# Mutating a minibinder against a Bacteroidota acyl-CoA thioester hydrolase

The target is an acyl-CoA thioester hydrolase from Bacteroidota, possibly a single domain of it.

Target sequence: MKFFESTLTVTKEHLDALNHVNNVVYVQWIQDIATKHWNAVAPKDFAEQYIWVVAAHHIYYKGESVLGDKLLLKTYIEDNHGVISNRKVEIYKNEKLILTANTEWCLLTIATKRPTRIPQEIKDLFVS

Starting binder, 87 residues: MRYTLLVRFPSPSGGSTVDIRNRLNDDGSLTVVVGARPDDPDDRPSLASVGVDVYLDPGPPDRFTPVASGPNTAIVRVPASRVRFFR

Folding the sequences together gives this model.
Amino acid sequence: MKFFESTLTVTKEHLDALNHVNNVVYVQWIQDIATKHWNAVAPKDFAEQYIWVVAAHHIYYKGESVLGDKLLLKTYIEDNHGVISNRKVEIYKNEKLILTANTEWCLLTIATKRPTRIPQEIKDLFVS
Amino acid sequence: MRYTLLVRFPSPSGGSTVDIRNRLNDDGSLTVVVGARPDDPDDRPSLASVGVDVYLDPGPPDRFTPVASGPNTAIVRVPASRVRFFR
Repeated sequence: MKFFESTLTVTKEHLDALNHVNNVVYVQWIQDIATKHWNAVAPKDFAEQYIWVVAAHHIYYKGESVLGDKLLLKTYIEDNHGVISNRKVEIYKNEKLILTANTEWCLLTIATKRPTRIPQEIKDLFVS
Repeated sequence: MRYTLLVRFPSPSGGSTVDIRNRLNDDGSLTVVVGARPDDPDDRPSLASVGVDVYLDPGPPDRFTPVASGPNTAIVRVPASRVRFFR
């Protein structure tokens, strides 16, 4: 089990009318760190054959963040079943967990845009 | 390349659970089911009363009126012409 990590600082563009980070922005961040992780580990030929699409998000908002907060995001693959990879994301503010998410990512072939069973070679990229 | 689907809804004041499930239909349209349940049931606005924004990255948000909705659940249909795969 290997975490991929990223940090970010909350800016004004992230805020809603209540001066908290908008819930939709967290969804964007969840998807962004997953993309960064895939781009960091995937060989070029896999990136040319496959695309990941979100089948489901299960998001647990536990705390808020505001302008200037520095956030630590962690992600890892929890398990893989058939065409679905289950990804966990955690977001921390000052070592306090403010969000967890489980995202079901579906693997499609680019040529057909249809779901395909996750090859063992792809599963192996995340378990180093 | 992948599609990006974001769903906007008002933030509850306390902790909350949000579920978003996407189904790409055979005709190329997308069904999105959104559930939102605050930990304190007195804190939530109804999804039926606030609408659901769907962001199709990188474009501006599209607001879709739910085809079905309740106090903490909404179902949105995105027509095939509006579904994109990118990034």

Every structure here is computed, and every binding outcome is a prediction drawn from those structures rather than a measurement.

## Step 1: Tyr3→Phe, Pro10→Glu, Ile20→Glu

Problem: The starting binder is the current lead. Classify the predicted effect of its Tyr3→Phe, Pro10→Glu and Ile20→Glu mutations on binding as increased, decreased or unchanged.

Solution: Decreased, sharply, with no reliable placement on the target. In the lead, loop residues Tyr3 and Pro10 only graze the target's Val54 and Asn23. Ile20, in the binder's second strand, forms a backbone hydrogen bond with the target's His57 and rests against it. A charge at that greasy contact is a plausible culprit, but this step cannot separate the mutations.

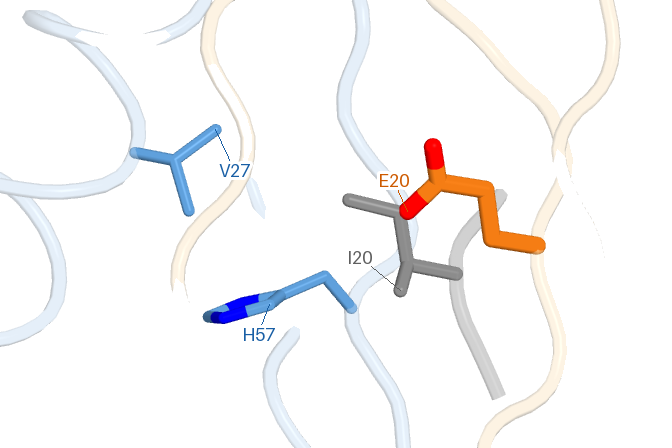
Ile20→Glu overlaid on the earlier pose near Val27 and His57, with the old side chain gray, the new one orange and target residues blue. Here and below, any dashes link polar atoms that lie close in one sampled model; the text goes by what most predictions agree on, which may be fewer bonds.

## Step 2: Arg2→Thr, Leu6→Ala, Ile20→Glu

Problem: Are Arg2→Thr, Leu6→Ala and Ile20→Glu worth making together?

Solution: Probably not; predicted binding falls steeply, and no dependable complex emerges. The binder's loop residue Arg2 has only glancing contacts, but Leu6, in its first strand, covers Val24, Val27 and Gln28 on a target helix. Alanine is probably too small for that job, and Ile20 is lost as well.

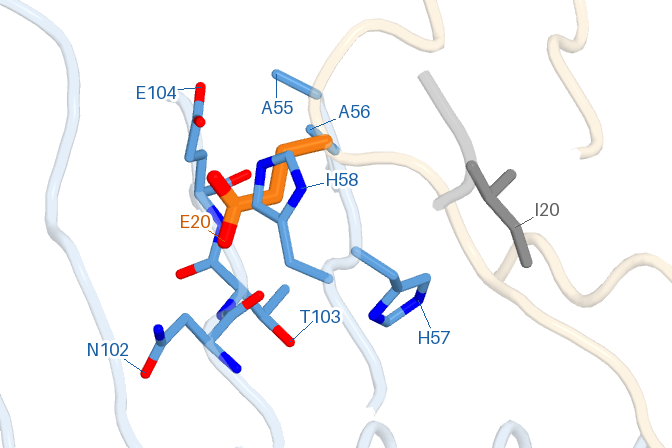
Ile20→Glu overlaid on the earlier pose near the target's Ala56, His57 and Glu104.

## Step 3: Asn22→Val

Problem: Claim: the Asn22→Val variant and the current lead are predicted to bind about equally. True or false?

Solution: False; the variant is predicted to bind far worse and finds no settled position. The binder's Asn22, in the second strand, pairs backbones with the target's Ala55 and uses its side chain to hydrogen-bond to the backbone of Val54. Valine has no polar side-chain group, so it probably removes an anchor.

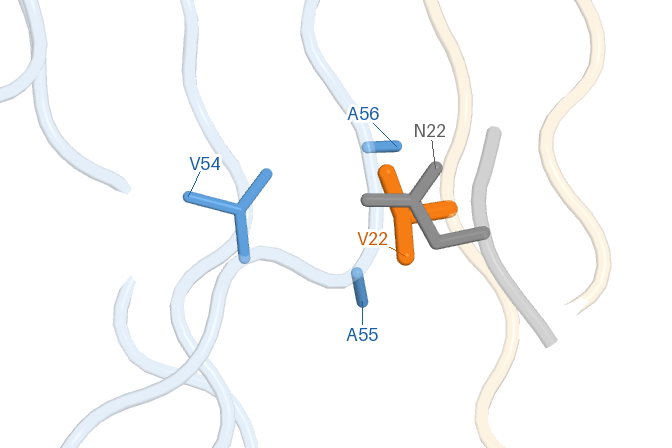
Asn22→Val overlaid on the earlier pose beside the target's Val54, Ala55 and Ala56.

## Step 4: Met1→Arg

Problem: True or false: Met1→Arg strengthens predicted binding.

Solution: True; predicted binding improves greatly, and this variant becomes the current lead. Neither residue at the binder's N-terminus touches the target consistently, so no direct contact explains the gain. Elsewhere, the binder's Pro12 meets the target's Tyr61, and its Asp39 gains packing and a hydrogen bond with the target's Tyr60. Binder residues Thr17, Asn22 and Tyr55 lose some packing.

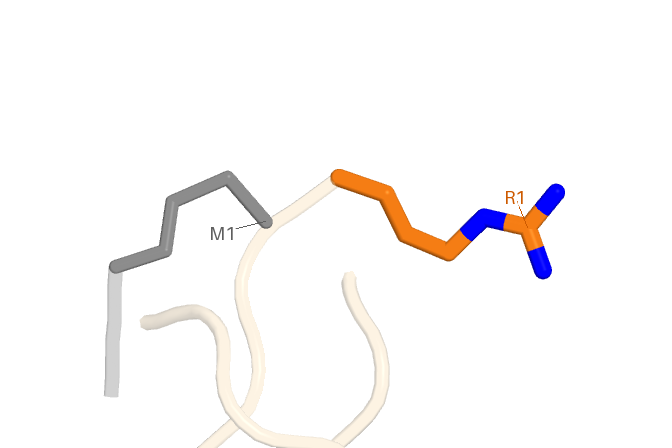
Met1→Arg with the old binder overlaid on the new pose and no target residue close enough to draw.

## Step 5: Asp19→Glu, Leu24→Phe, Phe85→Leu

Problem: Does predicted binding increase, decrease or stay unchanged with Asp19→Glu, Leu24→Phe and Phe85→Leu?

Solution: It decreases. In the binder's second strand, Glu19 loses the hydrogen bond Asp19 makes to the target's His58, while Phe24 newly reaches the target's Val53. The binder's loop residue Phe85 lies against the target's Val53 and Leu108, but the smaller leucine only skims Ile51 and Val53. The binder's Asp39 also releases the target's Tyr60. These losses seem to outweigh the gains.

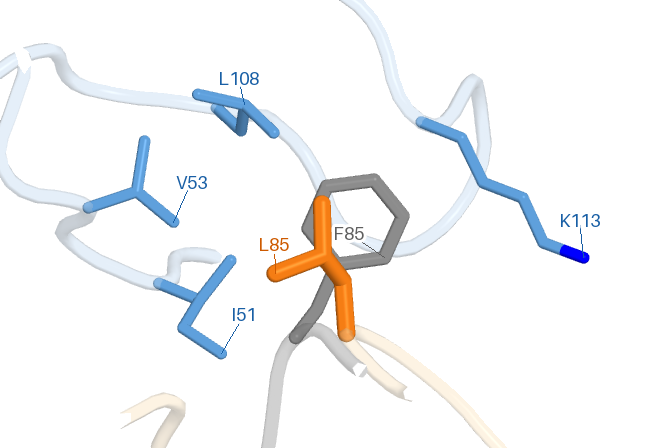
Phe85→Leu beside the target's Ile51, Val53, Leu108 and Lys113.

## Step 6: Val7→Ala, Ser11→Lys, Arg21→Val, Phe86→Tyr

Problem: Would it pay to combine Val7→Ala, Ser11→Lys, Arg21→Val and Phe86→Tyr?

Solution: Probably not; weaker binding is predicted, in a shifted pose. The binder's loop position 11 trades a hydrogen bond to the target's Asp16 for contact with Glu64. On the second strand, Val21 cannot reproduce Arg21's salt bridge to the target's Glu104. Binder positions 7 and 86 have little contact before or after. The lost polar bonds may matter, though neither is tested alone.

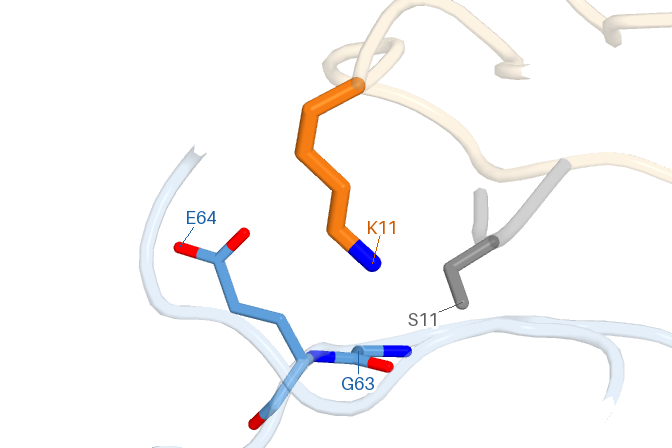
Ser11→Lys near the target's Gly63 and Glu64, with the old binder overlaid on the new pose.

## Step 7: Val7→Ala

Problem: Claim: Val7→Ala alone leaves predicted binding about level with the current lead. True or false?

Solution: False; predicted binding is far worse. Valine and alanine at this first-strand position both just brush the target's Val24, yet the binder's following loop loses its hold on the target's Asn23 and Tyr61. Valine favors strands and may help position that loop. The contacts do not explain why the penalty is milder in step 6.

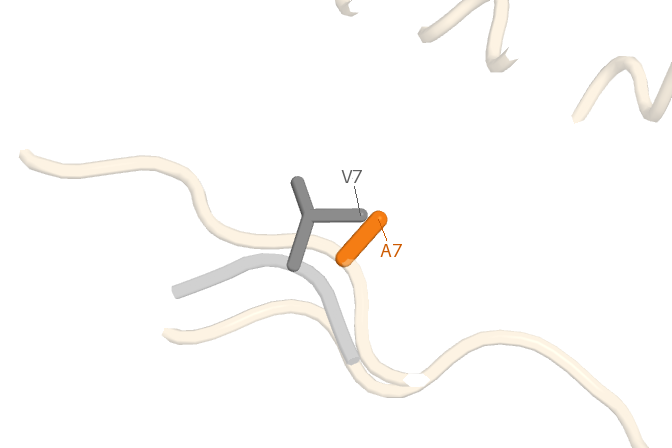
Val7→Ala, with no target residue near enough to draw.

## Step 8: Ile20→Glu

Problem: True or false: Ile20→Glu by itself strengthens predicted binding.

Solution: False; predicted binding gets much weaker, with no credible docking. This mutation alone is therefore enough to upset the model. Isoleucine suits both a strand and close packing against the target's His57, whereas glutamate would probably pay heavily to shed its water there.

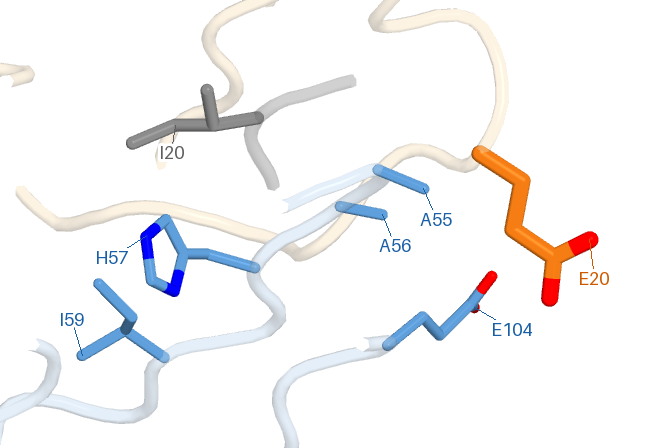
Ile20→Glu overlaid on the earlier pose near the target's Ala55, His57 and Ile59.

## Step 9: Leu5→Phe, Ser11→Trp, Gly15→Ile, Ser16→Gly

Problem: Classify predicted binding after Leu5→Phe, Ser11→Trp, Gly15→Ile and Ser16→Gly as increased, decreased or unchanged.

Solution: Increased, and this variant becomes the current lead. The pose shifts, and the binder's first-strand Phe5 reaches the target's Val54, where leucine only grazes Gln31. In the binder's loop, Ile15 settles against the target's Gly63, while Trp11 gives up serine's bond to Asp16 for light contact with Asn23 and Tyr61. The binder's Gly16 keeps the backbone bond to the target's Tyr61, and its Gly14 replaces Pro10 in bonding to Asn23. Added hydrophobic contact may help, but the credit belongs to the set.

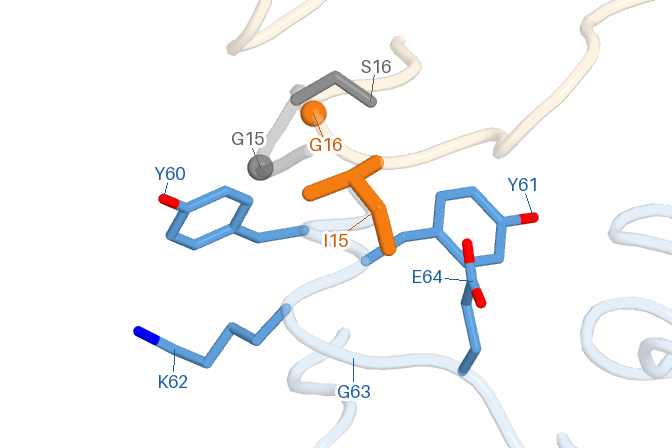
Gly15→Ile and Ser16→Gly alongside the target's Tyr60 to Glu64.

## Step 10: Asp19→Glu

Problem: Is Asp19→Glu worth making on its own?

Solution: Probably not; a large drop in binding is predicted. The binder's Glu19 keeps the hydrogen bond to the target's His58 and even adds packing. However, the pose shifts, and the binder's Phe5, Gly14 and Ile15 lose their contacts with the target's Val54, Asn23 and Gly63. Aspartate's shorter reach may fit the whole interface better.

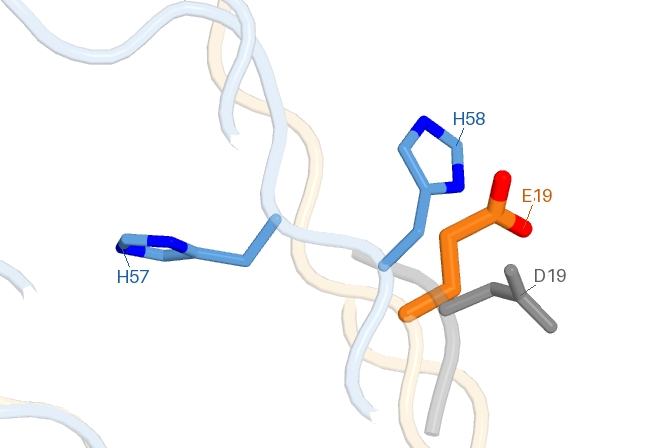
Asp19→Glu next to the target's His57 and His58.

## Step 11: Ile15→Val, Gly16→Pro, Phe85→Tyr

Problem: Claim: the variant with Ile15→Val, Gly16→Pro and Phe85→Tyr matches the current lead in predicted binding. True or false?

Solution: False; predicted binding is far worse, and its placement is uncertain. Proline lacks a backbone NH and distorts strands, so it may break the pairing of binder position 16 with the target's Tyr61. Valine also shortens the side chain facing the target's Gly63, and tyrosine brings a hydroxyl toward the nonpolar Val53 and Leu108. Any of these could contribute.

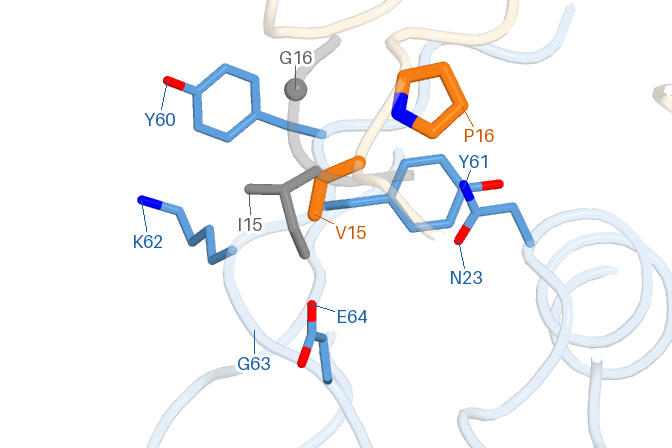
Ile15→Val and Gly16→Pro near the target's Asn23, Tyr61 and Gly63.

## Step 12: Arg2→His, Leu6→Tyr, Asn22→Lys

Problem: True or false: Arg2→His, Leu6→Tyr and Asn22→Lys together strengthen predicted binding.

Solution: False; predicted binding weakens greatly. The binder's Tyr6 holds only the target's Val24, losing leucine's contacts with Val27 and Gln28, and its His2 makes no lasting contact. The binder's Lys22 preserves asparagine's hydrogen bonds to the target's Val54 and Ala55. With the binder's Phe5 and Arg8 also losing their packing, a poor fit of the ring at position 6 is a reasonable suspicion.

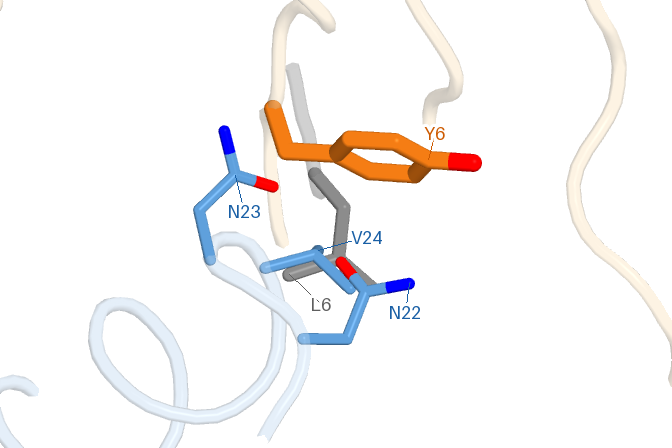
Leu6→Tyr near the target's Asn22, Asn23 and Val24, with the old binder overlaid on the new pose.

## Step 13: Ile20→Glu

Problem: On the current lead, which now carries the step 9 mutations, does Ile20→Glu increase predicted binding, decrease it or leave it unchanged?

Solution: It decreases it severely, again without a trustworthy complex. The contacts gained in step 9 apparently cannot make up for replacing the isoleucine that lies against the target's His57.

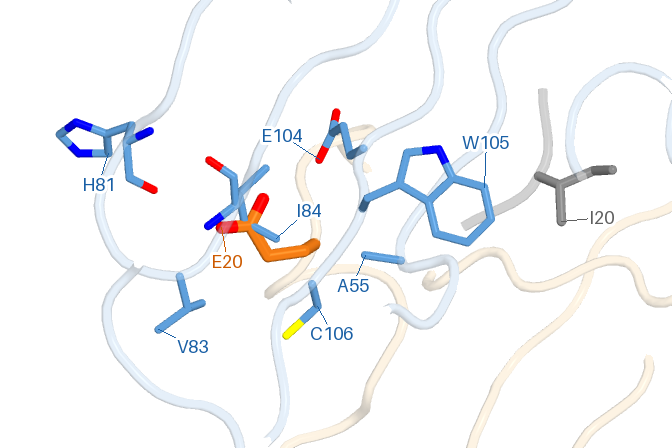
Ile20→Glu overlaid on the earlier pose, with target residues including Ala55, Glu104 and Trp105.

## Step 14: Tyr3→Val, Val18→Tyr, Ile20→Ala, Asn22→Val

Problem: Is the combination of Tyr3→Val, Val18→Tyr, Ile20→Ala and Asn22→Val worthwhile?

Solution: Probably not; predicted binding collapses, and the binder cannot be placed reliably. The binder's Tyr3 touches the target's Val53, while its Val18 pairs with Ile59 and leans on Tyr61. Enlarging Val18 while shrinking Ile20 reshapes the second strand's packing face. Asn22→Val fails alone in step 3, however, so the other mutations cannot be judged individually.

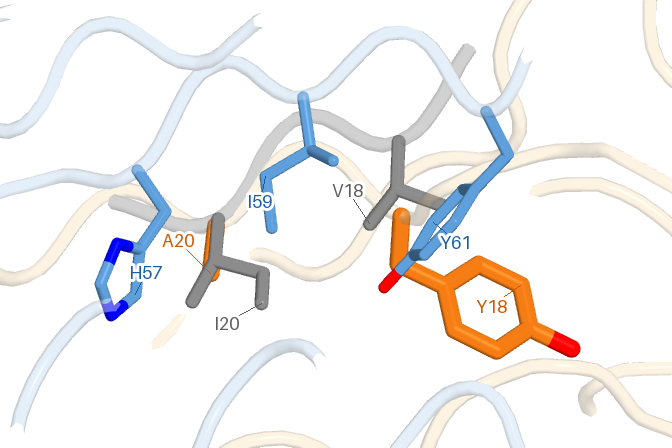
Val18→Tyr and Ile20→Ala overlaid on the earlier pose beside the target's His57, Ile59 and Tyr61.

## Step 15: Phe5→Leu, Leu6→Phe, Pro12→Ser, Ser13→Glu

Problem: Claim: with Phe5→Leu, Leu6→Phe, Pro12→Ser and Ser13→Glu, predicted binding stays about the same. True or false?

Solution: False; it is predicted to be far worse. The binder's Leu5 loses the target's Val54, and its Phe6 keeps Val24 and Gln28 but misses Val27. In the binder's loop, Ser12 gains hydrogen bonds to the target's Asp16 and Asn23, but Glu13 places a negative charge near that same aspartate. Repulsion and poorer packing may outweigh the new bonds.

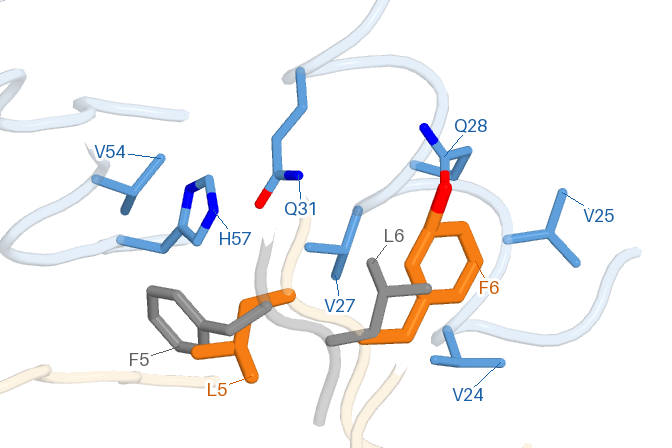
Leu6→Phe and Phe5→Leu near the target's Val24, Val27, Gln28, Gln31 and Val54.

## Step 16: Ser13→Ala, Leu24→Phe, Tyr55→Arg

Problem: True or false: Ser13→Ala, Leu24→Phe and Tyr55→Arg strengthen predicted binding.

Solution: True; predicted binding improves, making this the current lead. None of the new residues, in the binder's loop, second strand and fourth strand respectively, holds a consistent target contact, so the effect appears indirect. The binder's Tyr3 gains packing and a hydrogen bond with the target's Val54, and its Phe5 backbone bonds to Gln31. Meanwhile, the binder's Phe86 loses a backbone bond to the target's Lys113 and contact with Pro115.

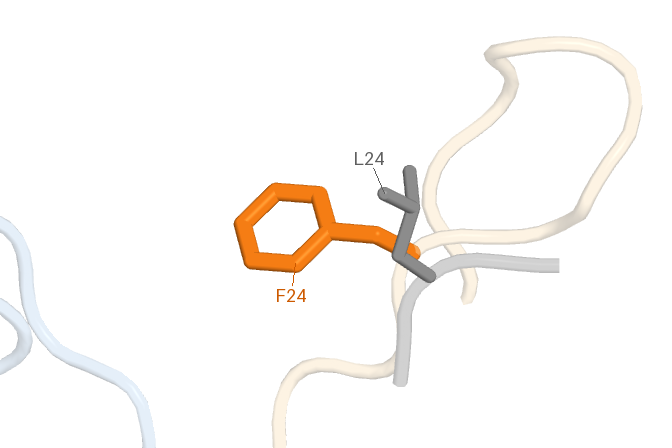
Leu24→Phe, with no target residue within drawing range.

## Step 17: Leu6→Ala, Ile20→Glu, Ala48→Thr

Problem: Classify the predicted effect of Leu6→Ala, Ile20→Glu and Ala48→Thr on binding as increased, decreased or unchanged.

Solution: Decreased, drastically, with no convincing bound arrangement. The binder's Ala48 sits in a loop without regular target contact, while Leu6 and Ile20 engage the target's helix and strand. Ile20→Glu could account for the whole result.

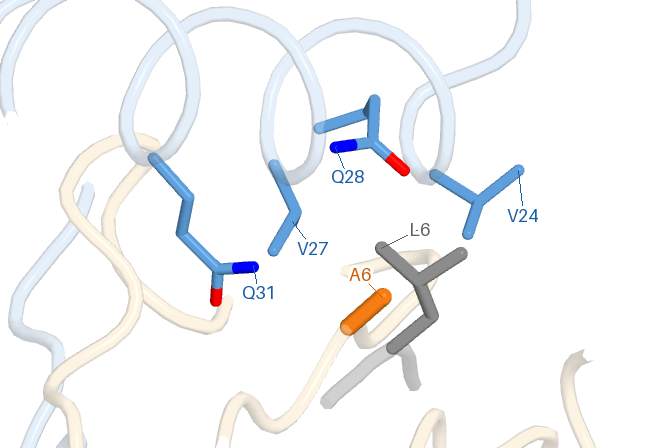
Leu6→Ala overlaid on the earlier pose facing the target's Val24, Val27, Gln28 and Gln31.

## Step 18: Leu6→Ala, Val7→Ala, Ile20→Glu

Problem: Are Leu6→Ala, Val7→Ala and Ile20→Glu worth combining?

Solution: Probably not; predicted binding plunges, and the docking is unreliable. The two alanines strip nonpolar bulk from the binder's first strand near the target's Val24. Val7→Ala and Ile20→Glu each hurt alone on earlier leads, so the separate cost of Leu6→Ala is unknown.

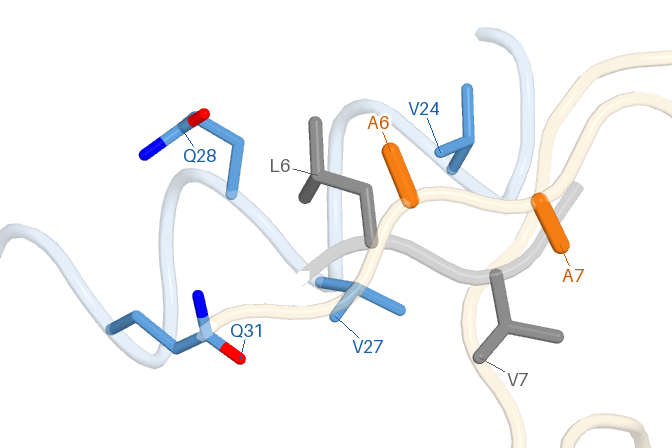
Leu6→Ala and Val7→Ala overlaid on the earlier pose by the target's Val24, Val27, Gln28 and Gln31.

## Step 19: Val18→Trp, Asp19→Ser, Leu56→Ile

Problem: Claim: the Val18→Trp, Asp19→Ser and Leu56→Ile variant is predicted to bind about as well as the current lead. True or false?

Solution: False; it is predicted to bind far worse. The binder's Trp18 keeps its backbone bond to the target's Ile59 but loses valine's contact with Tyr61, perhaps because it is too bulky. Its Ser19 no longer bonds to the target's His58, and loop position 56 stays out of contact. Farther away, the binder's Tyr3 and Leu6 lose the target's Val54 and Val27.

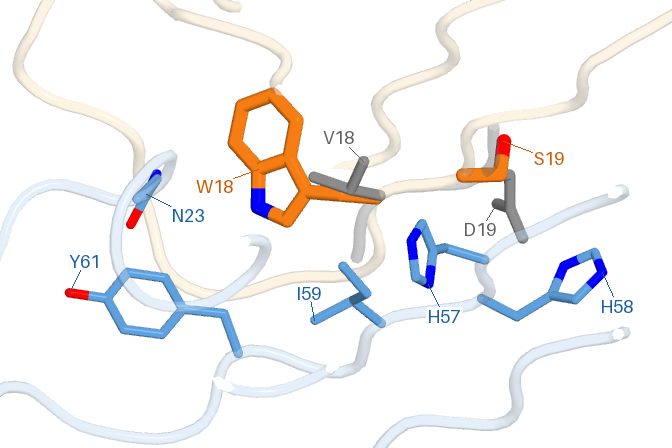
Val18→Trp and Asp19→Ser near the target's His57, His58, Ile59 and Tyr61.

## The resulting design

The best design is the step 16 variant, carrying Met1→Arg, Leu5→Phe, Ser11→Trp, Ser13→Ala, Gly15→Ile, Ser16→Gly, Leu24→Phe and Tyr55→Arg. It is predicted to bind far better than the starting binder, through a confidently modelled interface.

Final sequence: RRYTFLVRFPWPAGIGTVDIRNRFNDDGSLTVVVGARPDDPDDRPSLASVGVDVRLDPGPPDRFTPVASGPNTAIVRVPASRVRFFR

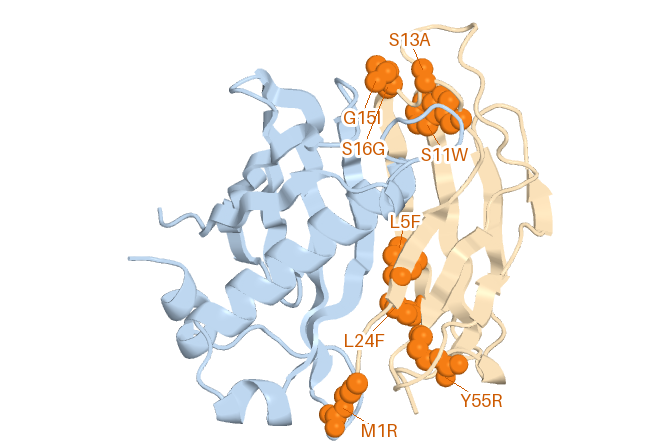
The final complex, with the target pale blue, the binder pale orange and side chains that differ from the start shown as orange spheres.

## What this target wants from a binder

The predictions favor a binder strand that pairs with a target strand: binder positions 16, 18, 20 and 22 form backbone bonds with the target's Tyr61, Ile59, His57 and Ala55. The favored side chains along it are a compact valine at 18, a short aspartate at 19 for the target's His58, a hydrophobic isoleucine at 20, and an asparagine at 22 that can bond to the target's Val54 backbone.

Around that strand, they favor the binder's Leu6 against the target's Val24, Val27 and Gln28, with Val7 beside it. Aromatic rings at binder positions 3, 5 and 85 cover the target's nonpolar Val53, Val54, Trp105 and Leu108. The binder's Trp11 and Ile15 flank the target's Tyr61, and its Asp39 holds Tyr60. Support for these residues comes mostly from contacts and combined mutations. Positions outside the interface, notably the binder's Arg1, can also improve predicted binding.

The clearest things to avoid, each predicted to hurt alone, are Ile20→Glu, Asn22→Val, Asp19→Glu and Val7→Ala. Less certainly, the predictions disfavor proline at binder position 16, large rings at 6 or 18, a smaller side chain at 85, and negative charge near the target's Asp16.